Design review of a nanobody against a DUF721 domain-containing protein

The target is a DUF721 domain-containing protein from Poribacteria bacterium.

Target sequence: MMQYKNTKKNLTEFQSAVVEVYRQQLAKYLPGVDILDAFATDGIIQVRLNDAAMRDFATGKRVVRLAIKVEDQFNVTLLPHVIPHEN

Starting nanobody, numbered sequentially along the chain: QVQLVESGGGLAQAGGSLRLSCAASGRTSDIFASAWFRQPPGKEREFVAAGIFSEGSTYYADSVKGRFTISRDNAKNTVYLQMNSLKPEDTAVYYCAAFVRSSSGSRNSIIYWGQGTQVTVSS

Backbone model:
């Protein structure tokens, strides 16, 4: 089952590349933490992760540390989180 | 303020190799990273590879990992994409990109794009 769908929703090609880099970092260092969705609001890249991101404190810290590394490398703002679907 | 010119595209057979070049001119000292993207026929432009200059980190799309290598010649302000074990699925227009920090120091990057070079891989 696909854990991440690349959509046309508000990501530039550059922002999509950043998300893909972050996905690869998660796959490498935190297998089981997957990207469910990604979008950009006001130049801020937001990435919704599955529940494995919250399984323990060490995992949550590494999710954030990997995001900060990618932010620094590409000079962007990248926020990993769970975003509830709004009706 | 930055101009990028790609070269090295063309026709290749499946299993073959090509090397793309991206020569940068203008205010090249502000470039902190470079990338390659490609646009296959009828599809949106997609990420291929990126290189971060300060630490030498490289990243690759899963579809090209192990076959393509991004590299840089600092003296020539030129970035390369070595493409080995080419497949028909690699057929696309390839674009280089250069990333420059905003003069304001914000978390905004300025992206410069080349004009693209066609790569066609026949079976």
């Amino acid at each position: 089952m696909m854990q991440y769908k690349n959509t046309k929703k508000n990501l530039t090609e550059f922002q999509s590349a950043v998300v893909e880099v972050y996905r690869q970092q998660l796959a490498k260092y935190l297998p089981g933490v997957d990207i469910l969705d990604a979008f950009a609001t006001d130049g801020i890249i937001q990435v919704r992760l599955n529940d494995a991101a919250m399984r323990d404190f060490a995992t949550g810290k590494r999710v954030v540390r990997l995001a900060i590394k990618v932010e620094d490398q590409f000079n962007v703002t990248l926020l990993p989180h769970v975003i509830p679907h709004e009706n | 303020q930055v101009q990028l010119v790609e070269s090295g595209g063309g026709l290749a057979q499946a299993g073959g190799s090509l090397r793309l070049s991206c020569a940068a001119s203008g205010r090249t000292s502000d470039i902190f990273a470079s990338a390659w993207f490609r646009q296959p026929p009828g599809k949106e432009r997609e990420f291929v590879a990126a290189g971060i200059f300060s630490e030498g980190s490289t990243y690759y799309a899963d579809s090209v990992k192990g076959r393509f290598t991004i590299s840089r010649d600092n003296a020539k302000n030129t970035v390369y994409l070595q493409m080995n074990s080419l497949k028909p699925e690699d057929t696309a227009v390839y674009y280089c990109a250069a990333f420059v920090r905003s003069s304001s120091g914000s978390r905004n990057s300025i992206i410069y794009w080349g004009q693209g070079t066609q790569v066609t891989v026949s079976s």

Every structure and binding outcome described here is computed rather than measured.

Our calculations indicate that S57R+R101G+R107G strongly disfavors complex formation relative to the starting design. Originally, Ser57 in the binder's CDR2 hydrogen-bonds to target Gln73, while Arg101 in CDR3 only grazes the target. Arg107, also in CDR3, forms a salt bridge with target Asp72 and hydrogen-bonds to the backbone of Glu71 and Val76. Glycine can replace none of this, but the variant has no reliable pose and the mutations cannot be judged separately. The starting sequence remains the working design.

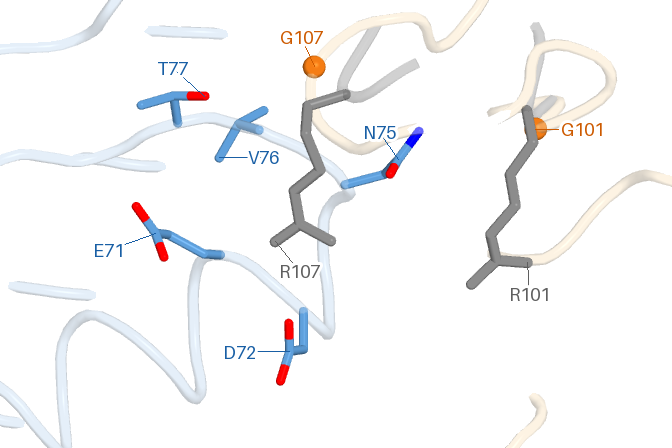
R107G and R101G, laid onto the earlier pose near target Glu71, Asp72, Asn75 and Val76, with old side chains gray, new ones orange and target residues blue. Here and below, any dashes link polar atoms that lie close in one sampled model; the text follows the consensus of the predictions, so the two can differ.

Following F32Y+R107L, the target is predicted to be bound far worse than by the working design. The binder's Phe32, in CDR1, rests against target Phe74 and Asn75, and tyrosine adds a hydroxyl to that ring. Leucine at 107 keeps some bulk but has no charge or side-chain hydrogen-bond donors. Either could contribute. No dependable pose emerges, and both are dropped.

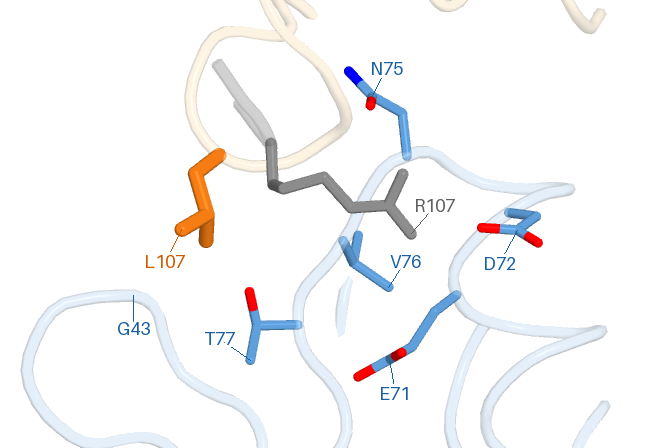
R107L, laid onto the earlier pose beside target Glu71, Asp72, Asn75 and Val76.

F32H+E55D+S102G is predicted to make the binder bind better. His32 keeps the contact with target Phe74 but gives up Asn75. In CDR2, the shorter Asp55 retains the hydrogen bond to target Gln73 without glutamate's packing, and Gly102 in CDR3 brushes target Asn75. Binder Asn108 gains a backbone-to-backbone hydrogen bond with Asn75, while Arg107 stops packing against it. CDR3 may be settling differently, though no single mutation can take the credit. All three enter the working design.

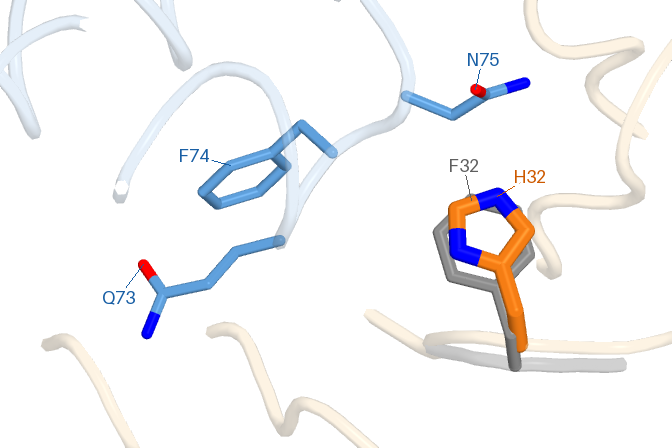
F32H, with target Gln73, Phe74 and Asn75.

With Y59K+G102Q+N108D, predicted binding comes out much weaker than for the working design. Tyr59 in the binder's CDR2 lies against target Val21, Gln25, Gln73 and Phe74 and hydrogen-bonds to Gln73, a broad footprint that lysine is unlikely to reproduce. The other mutations add bulk and negative charge near target Asn75. The model cannot place this variant with confidence, and it is set aside.

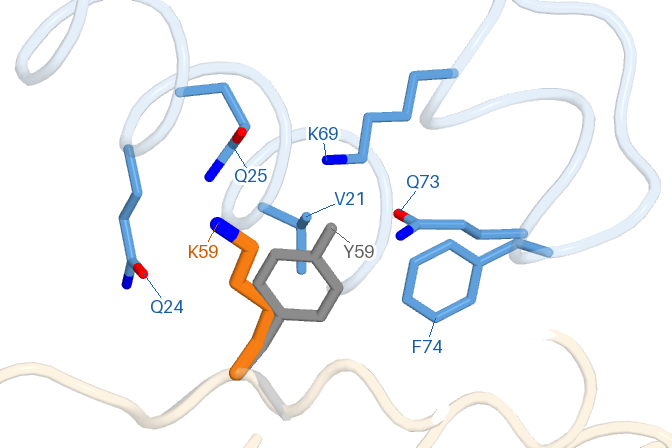
Y59K, laid onto the earlier pose among target Val21, Gln25, Gln73 and Phe74.

The calculations indicate that I52T+R107S strongly disfavors the complex. Ile52 in the binder's CDR2 packs against target Gln73 and Phe74, and threonine offers a smaller, more polar surface. Serine at 107 has neither the reach nor the charge to pair with target Asp72. Both losses are plausible causes, but there is no trustworthy pose to inspect. Neither mutation is kept.

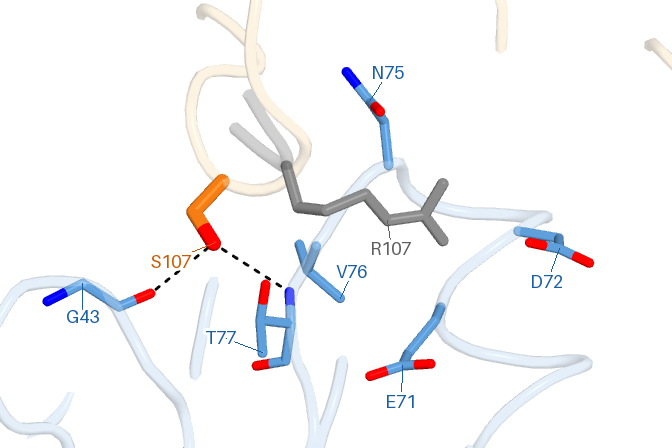
R107S, with target Glu71, Asp72, Asn75 and Val76.

After H32K+A50L+S106L, the target is expected to be bound far less well. The binder's His32 and its CDR2 residue Ala50 both touch target Phe74, while Ser106 in CDR3 hardly meets Asn75. Replacing a ring with a charged chain and enlarging the alanine could disturb the fit around Phe74. With no reliable pose this remains an inference, and the working design stands.

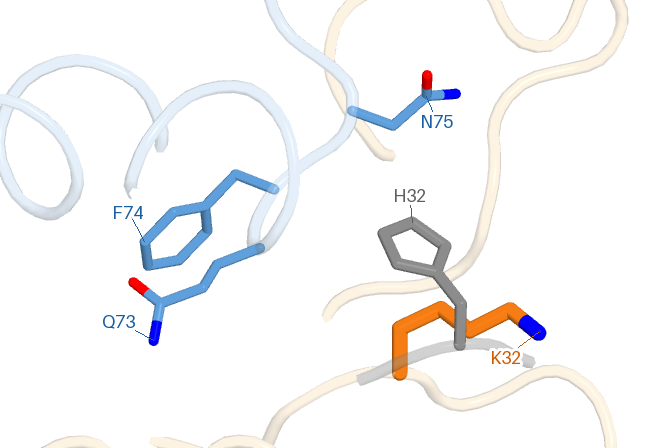
H32K, with target Gln73, Phe74 and Asn75.

R107E makes the binder a worse partner in the prediction. Glutamate only skims target Asn75, losing the salt bridge to Asp72 and the hydrogen bonds and packing at Glu71 and Val76. Binder Asn108 also loses its backbone-to-backbone bond with Asn75. An acid is a poor match for a patch of carboxylates and backbone carbonyls, which probably explains the decline. Arg107 stays.

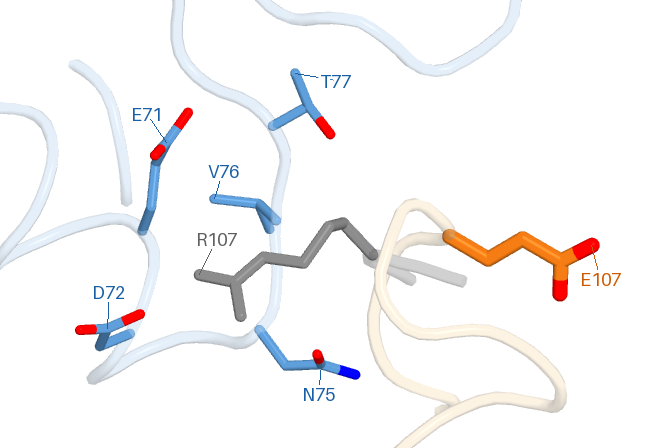
R107E, with target Glu71, Asp72, Asn75 and Val76.

With D55S, computed binding is far weaker than for the working design. The binder's Asp55 hydrogen-bonds to target Gln73, whereas serine scarcely reaches it. Glutamate and aspartate both make this bond, suggesting that the position needs an acceptor with enough reach. The penalty is larger than this local change would suggest, and Asp55 is retained.

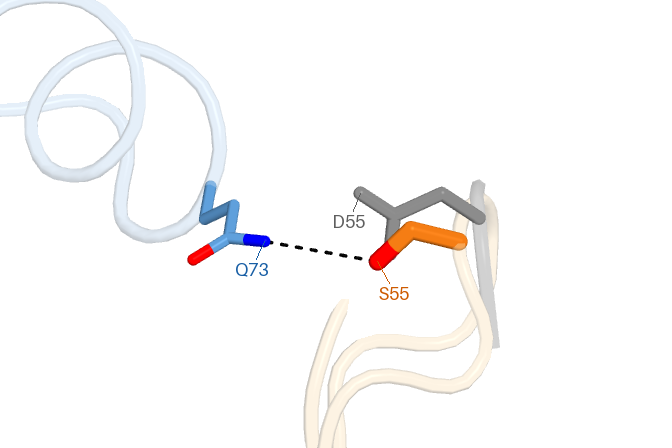
D55S, with target Gln73.

Our calculations indicate that S104G+S106M favors complex formation. Neither serine nor glycine at binder position 104 makes steady contact, and Met106 only grazes target Asn75, as serine did. Binder Arg101 even loses a hydrogen bond to Asn75. The contacts do not explain the gain, although an effect on the shape of CDR3 is possible. Both mutations are carried forward.

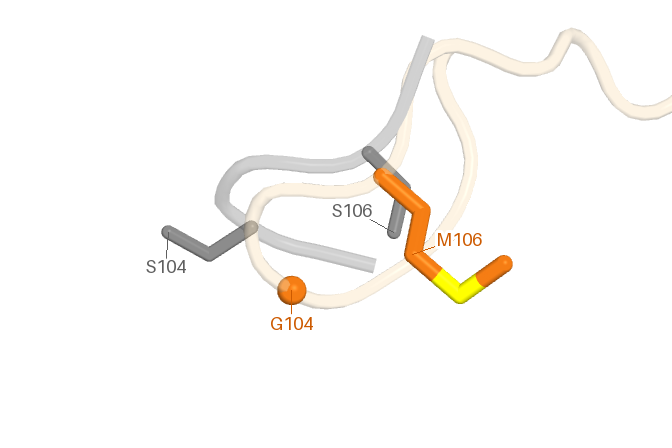
S106M and S104G, with no target residue close enough to be drawn.

Following S109T, the target is predicted to be bound better than by the working design. Like serine, threonine at this CDR3 position packs against target Phe14 and hydrogen-bonds to the backbone of Phe74. It adds a bond to the backbone of Asn75, while binder Asn108 loses its backbone-to-backbone bond there. Threonine's branch may hold the hydroxyl in a more useful orientation. Thr109 joins the working design.

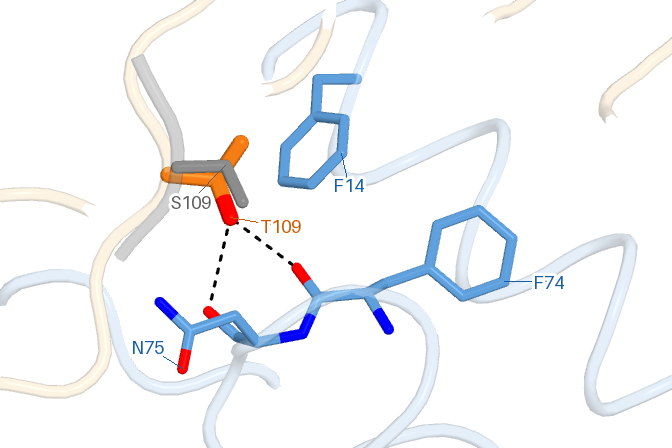
S109T, with target Phe14, Phe74 and Asn75.

H32F+D55E+F99K is modelled as making the binder bind much worse. The first two mutations restore the starting residues and their extra packing on target Asn75 and Gln73. In CDR3, Phe99 lies against both target Phe14 and Phe74. Lysine keeps the Phe14 contact but trades packing on Phe74 for a hydrogen bond to its backbone. Binder Thr109 loses its own contacts with both residues, and gains by Phe37 and Arg107 do not compensate. A charge in this aromatic cluster is a likely cause, but the reversions may also cost something. None of the three is kept.

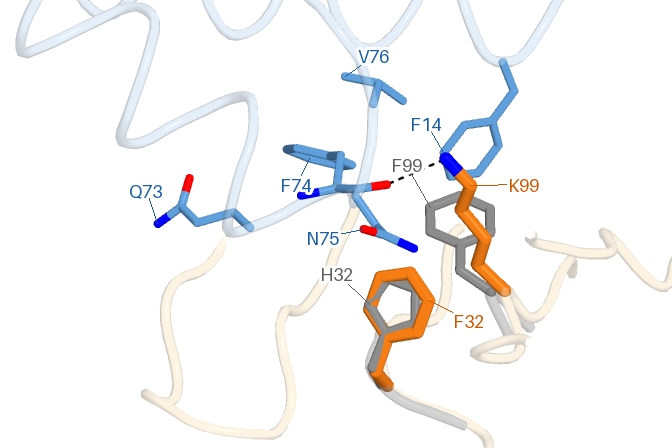
F99K and H32F, with target Phe14, Gln73, Phe74 and Asn75.

With A33Y+I52D, predicted binding comes out far weaker. Ala33 in the binder's CDR1 just brushes target Gln73, and tyrosine needs much more room. Aspartate at 52 puts a charge where isoleucine covers target Phe74. Crowding and lost hydrophobic contact are both possible, but the pose is too uncertain to tell. The working design is unchanged.

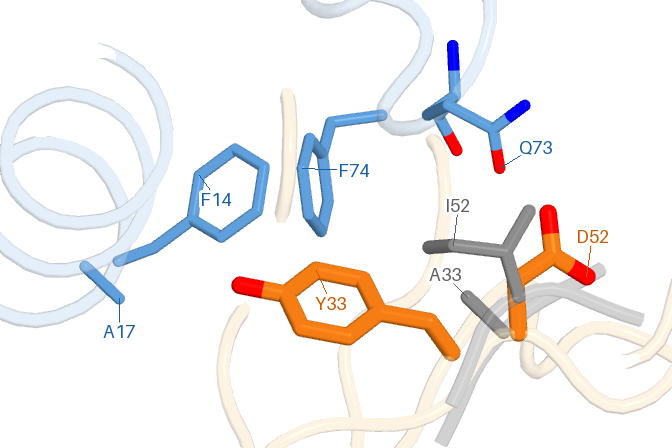
A33Y and I52D, with target Phe14, Ala17, Gln73 and Phe74.

The calculations indicate that I52A strongly disfavors the complex. Alanine still touches target Gln73 but no longer reaches Phe74. Binder Ala33 picks up contact with Phe74, and Arg107 with Asn75, without making up the loss. This isolated mutation suggests that isoleucine's nonpolar bulk matters, consistent with the designs carrying threonine or aspartate here. Ile52 stays.

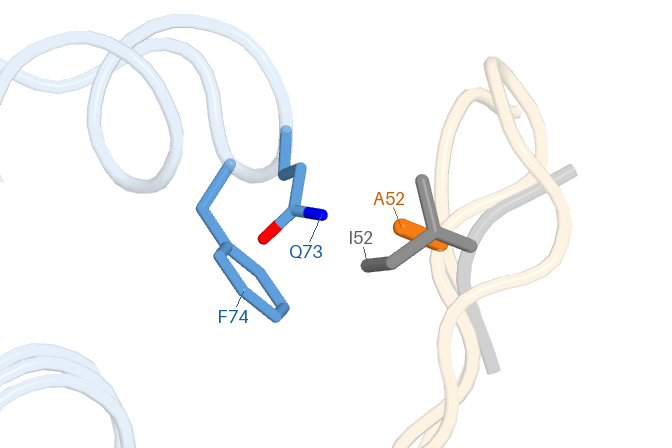
I52A, with target Gln73 and Phe74.

Following I52E+Y59F+F99W, the target is expected to be bound far worse. All three binder positions pack against target Phe74. Glutamate introduces a charge, phenylalanine removes the hydroxyl available to bond with target Gln73, and tryptophan enlarges the ring beside Phe14. No credible pose results. The change at 52 might suffice to explain this, so the two aromatic swaps remain untested on their own. All are discarded.

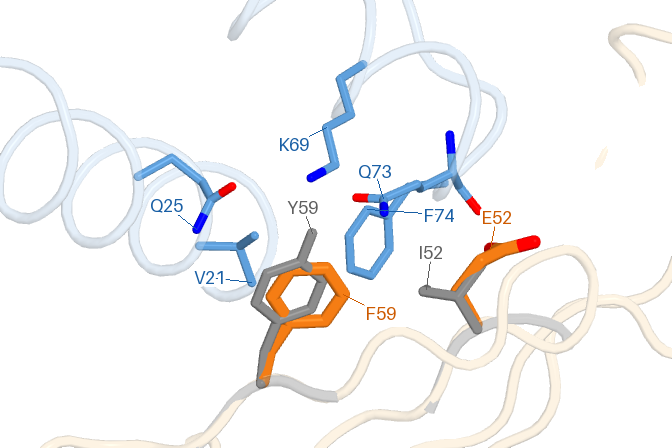
Y59F and I52E, laid onto the earlier pose near target Val21, Gln25, Gln73 and Phe74.

R107I is predicted to make the binder bind worse. Isoleucine packs against target Asn75 and Val76 but forfeits the Asp72 salt bridge and the backbone hydrogen bonds at Glu71 and Val76. Since a neutral residue and an acid both fall short, losing arginine's polar contacts appears costly even without charge repulsion. Arg107 is retained.

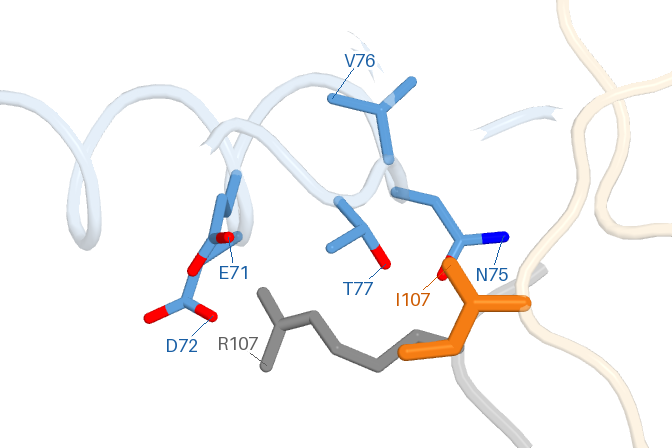
R107I, with target Glu71, Asp72, Asn75 and Val76.

With Y59L+G102N, modelled binding is much weaker than for the working design. Leucine lacks the flat ring and hydroxyl that binder Tyr59 presents to target Val21, Gln25, Gln73 and Phe74. Asparagine at 102 may restrict CDR3 near target Asn75. The variant has no convincing pose and its mutations cannot be separated, so both are dropped.

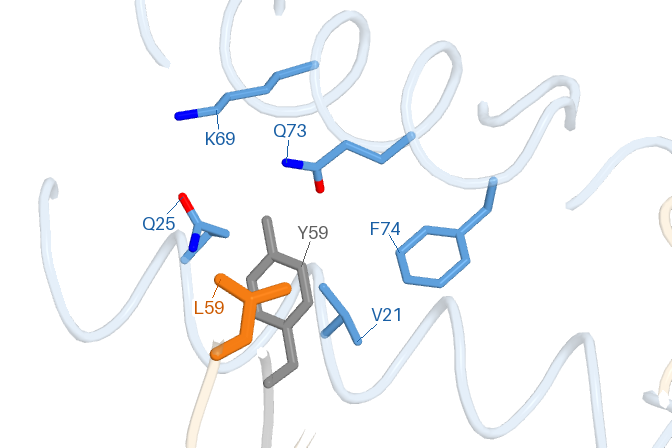
Y59L, with target Val21, Gln25, Gln73 and Phe74.

Our calculations indicate that I111F disfavors complex formation. Both side chains at this CDR3 position pack against target Phe14. Binder Trp113 gains contact with target Glu13, and Arg107 with Asp72 and Asn75. However, Arg107 loses its hydrogen bond to the backbone of target Val76, and binder Arg101 stops packing on Asn75. The larger ring may shift the loop away from its preferred contacts. Ile111 stays.

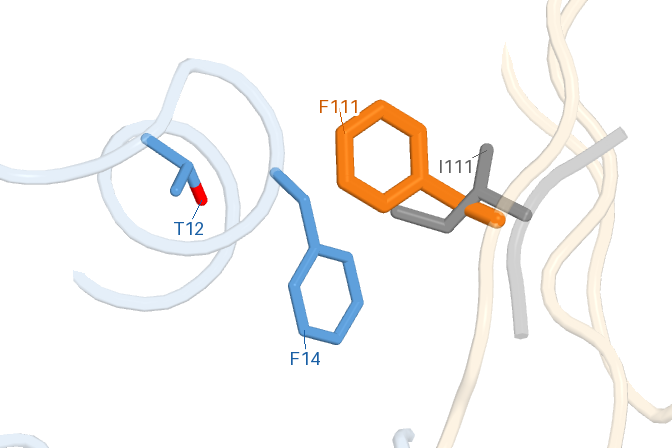
I111F, with target Thr12 and Phe14.

The best design overall carries F32H+E55D+S102G+S104G+S106M+S109T. It has a confidently modelled interface and is predicted to bind far better than the starting nanobody.

Final sequence: QVQLVESGGGLAQAGGSLRLSCAASGRTSDIHASAWFRQPPGKEREFVAAGIFSDGSTYYADSVKGRFTISRDNAKNTVYLQMNSLKPEDTAVYYCAAFVRGSGGMRNTIIYWGQGTQVTVSS

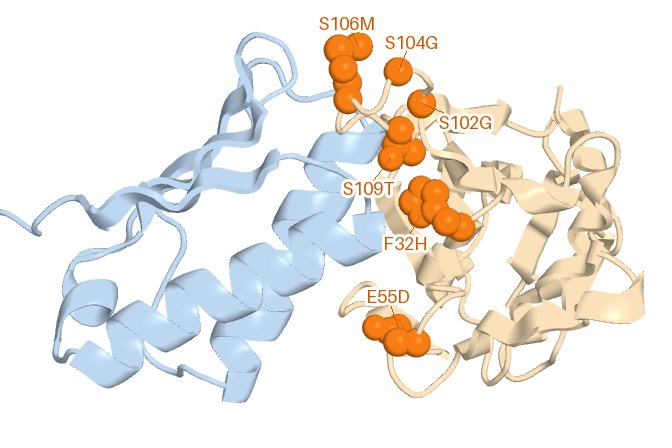
The whole final complex, with the target pale blue, the binder pale orange and side chains that differ from the start as orange spheres.

The predictions favor a binder that covers the target's helical residues Phe14 and Phe74 with well-fitted, uncharged side chains. Binder His32, Ala50, Ile52, Tyr59 and Phe99 surround Phe74, while Phe99, Thr109 and Ile111 meet Phe14. Isolated mutations support isoleucine at 52 and 111. The case for Tyr59 and Phe99 rests on their contacts and on combined mutations.

Around this core, the models favor specific polar partners. Target Gln73 takes hydrogen bonds from binder Asp55, Ser57 and Tyr59. Target Asp72 and the nearby backbone suit arginine at 107, and the backbone of Phe74 and Asn75 suits threonine at 109. The binder's framework also contributes, though it goes untested: Phe37 and Phe47 lie against target Ala17, Arg45 pairs with Glu13, and Asp62 pairs with Arg23 despite sitting near Glu20.

The predictions argue against shrinking the binder's Ile52 or Asp55, replacing Arg107 or enlarging Ile111 to phenylalanine and, less directly, against putting charges beside target Phe74. They favor conservative changes at the interface, and leave the most room at CDR3 positions 102, 104 and 106, which hardly touch the target.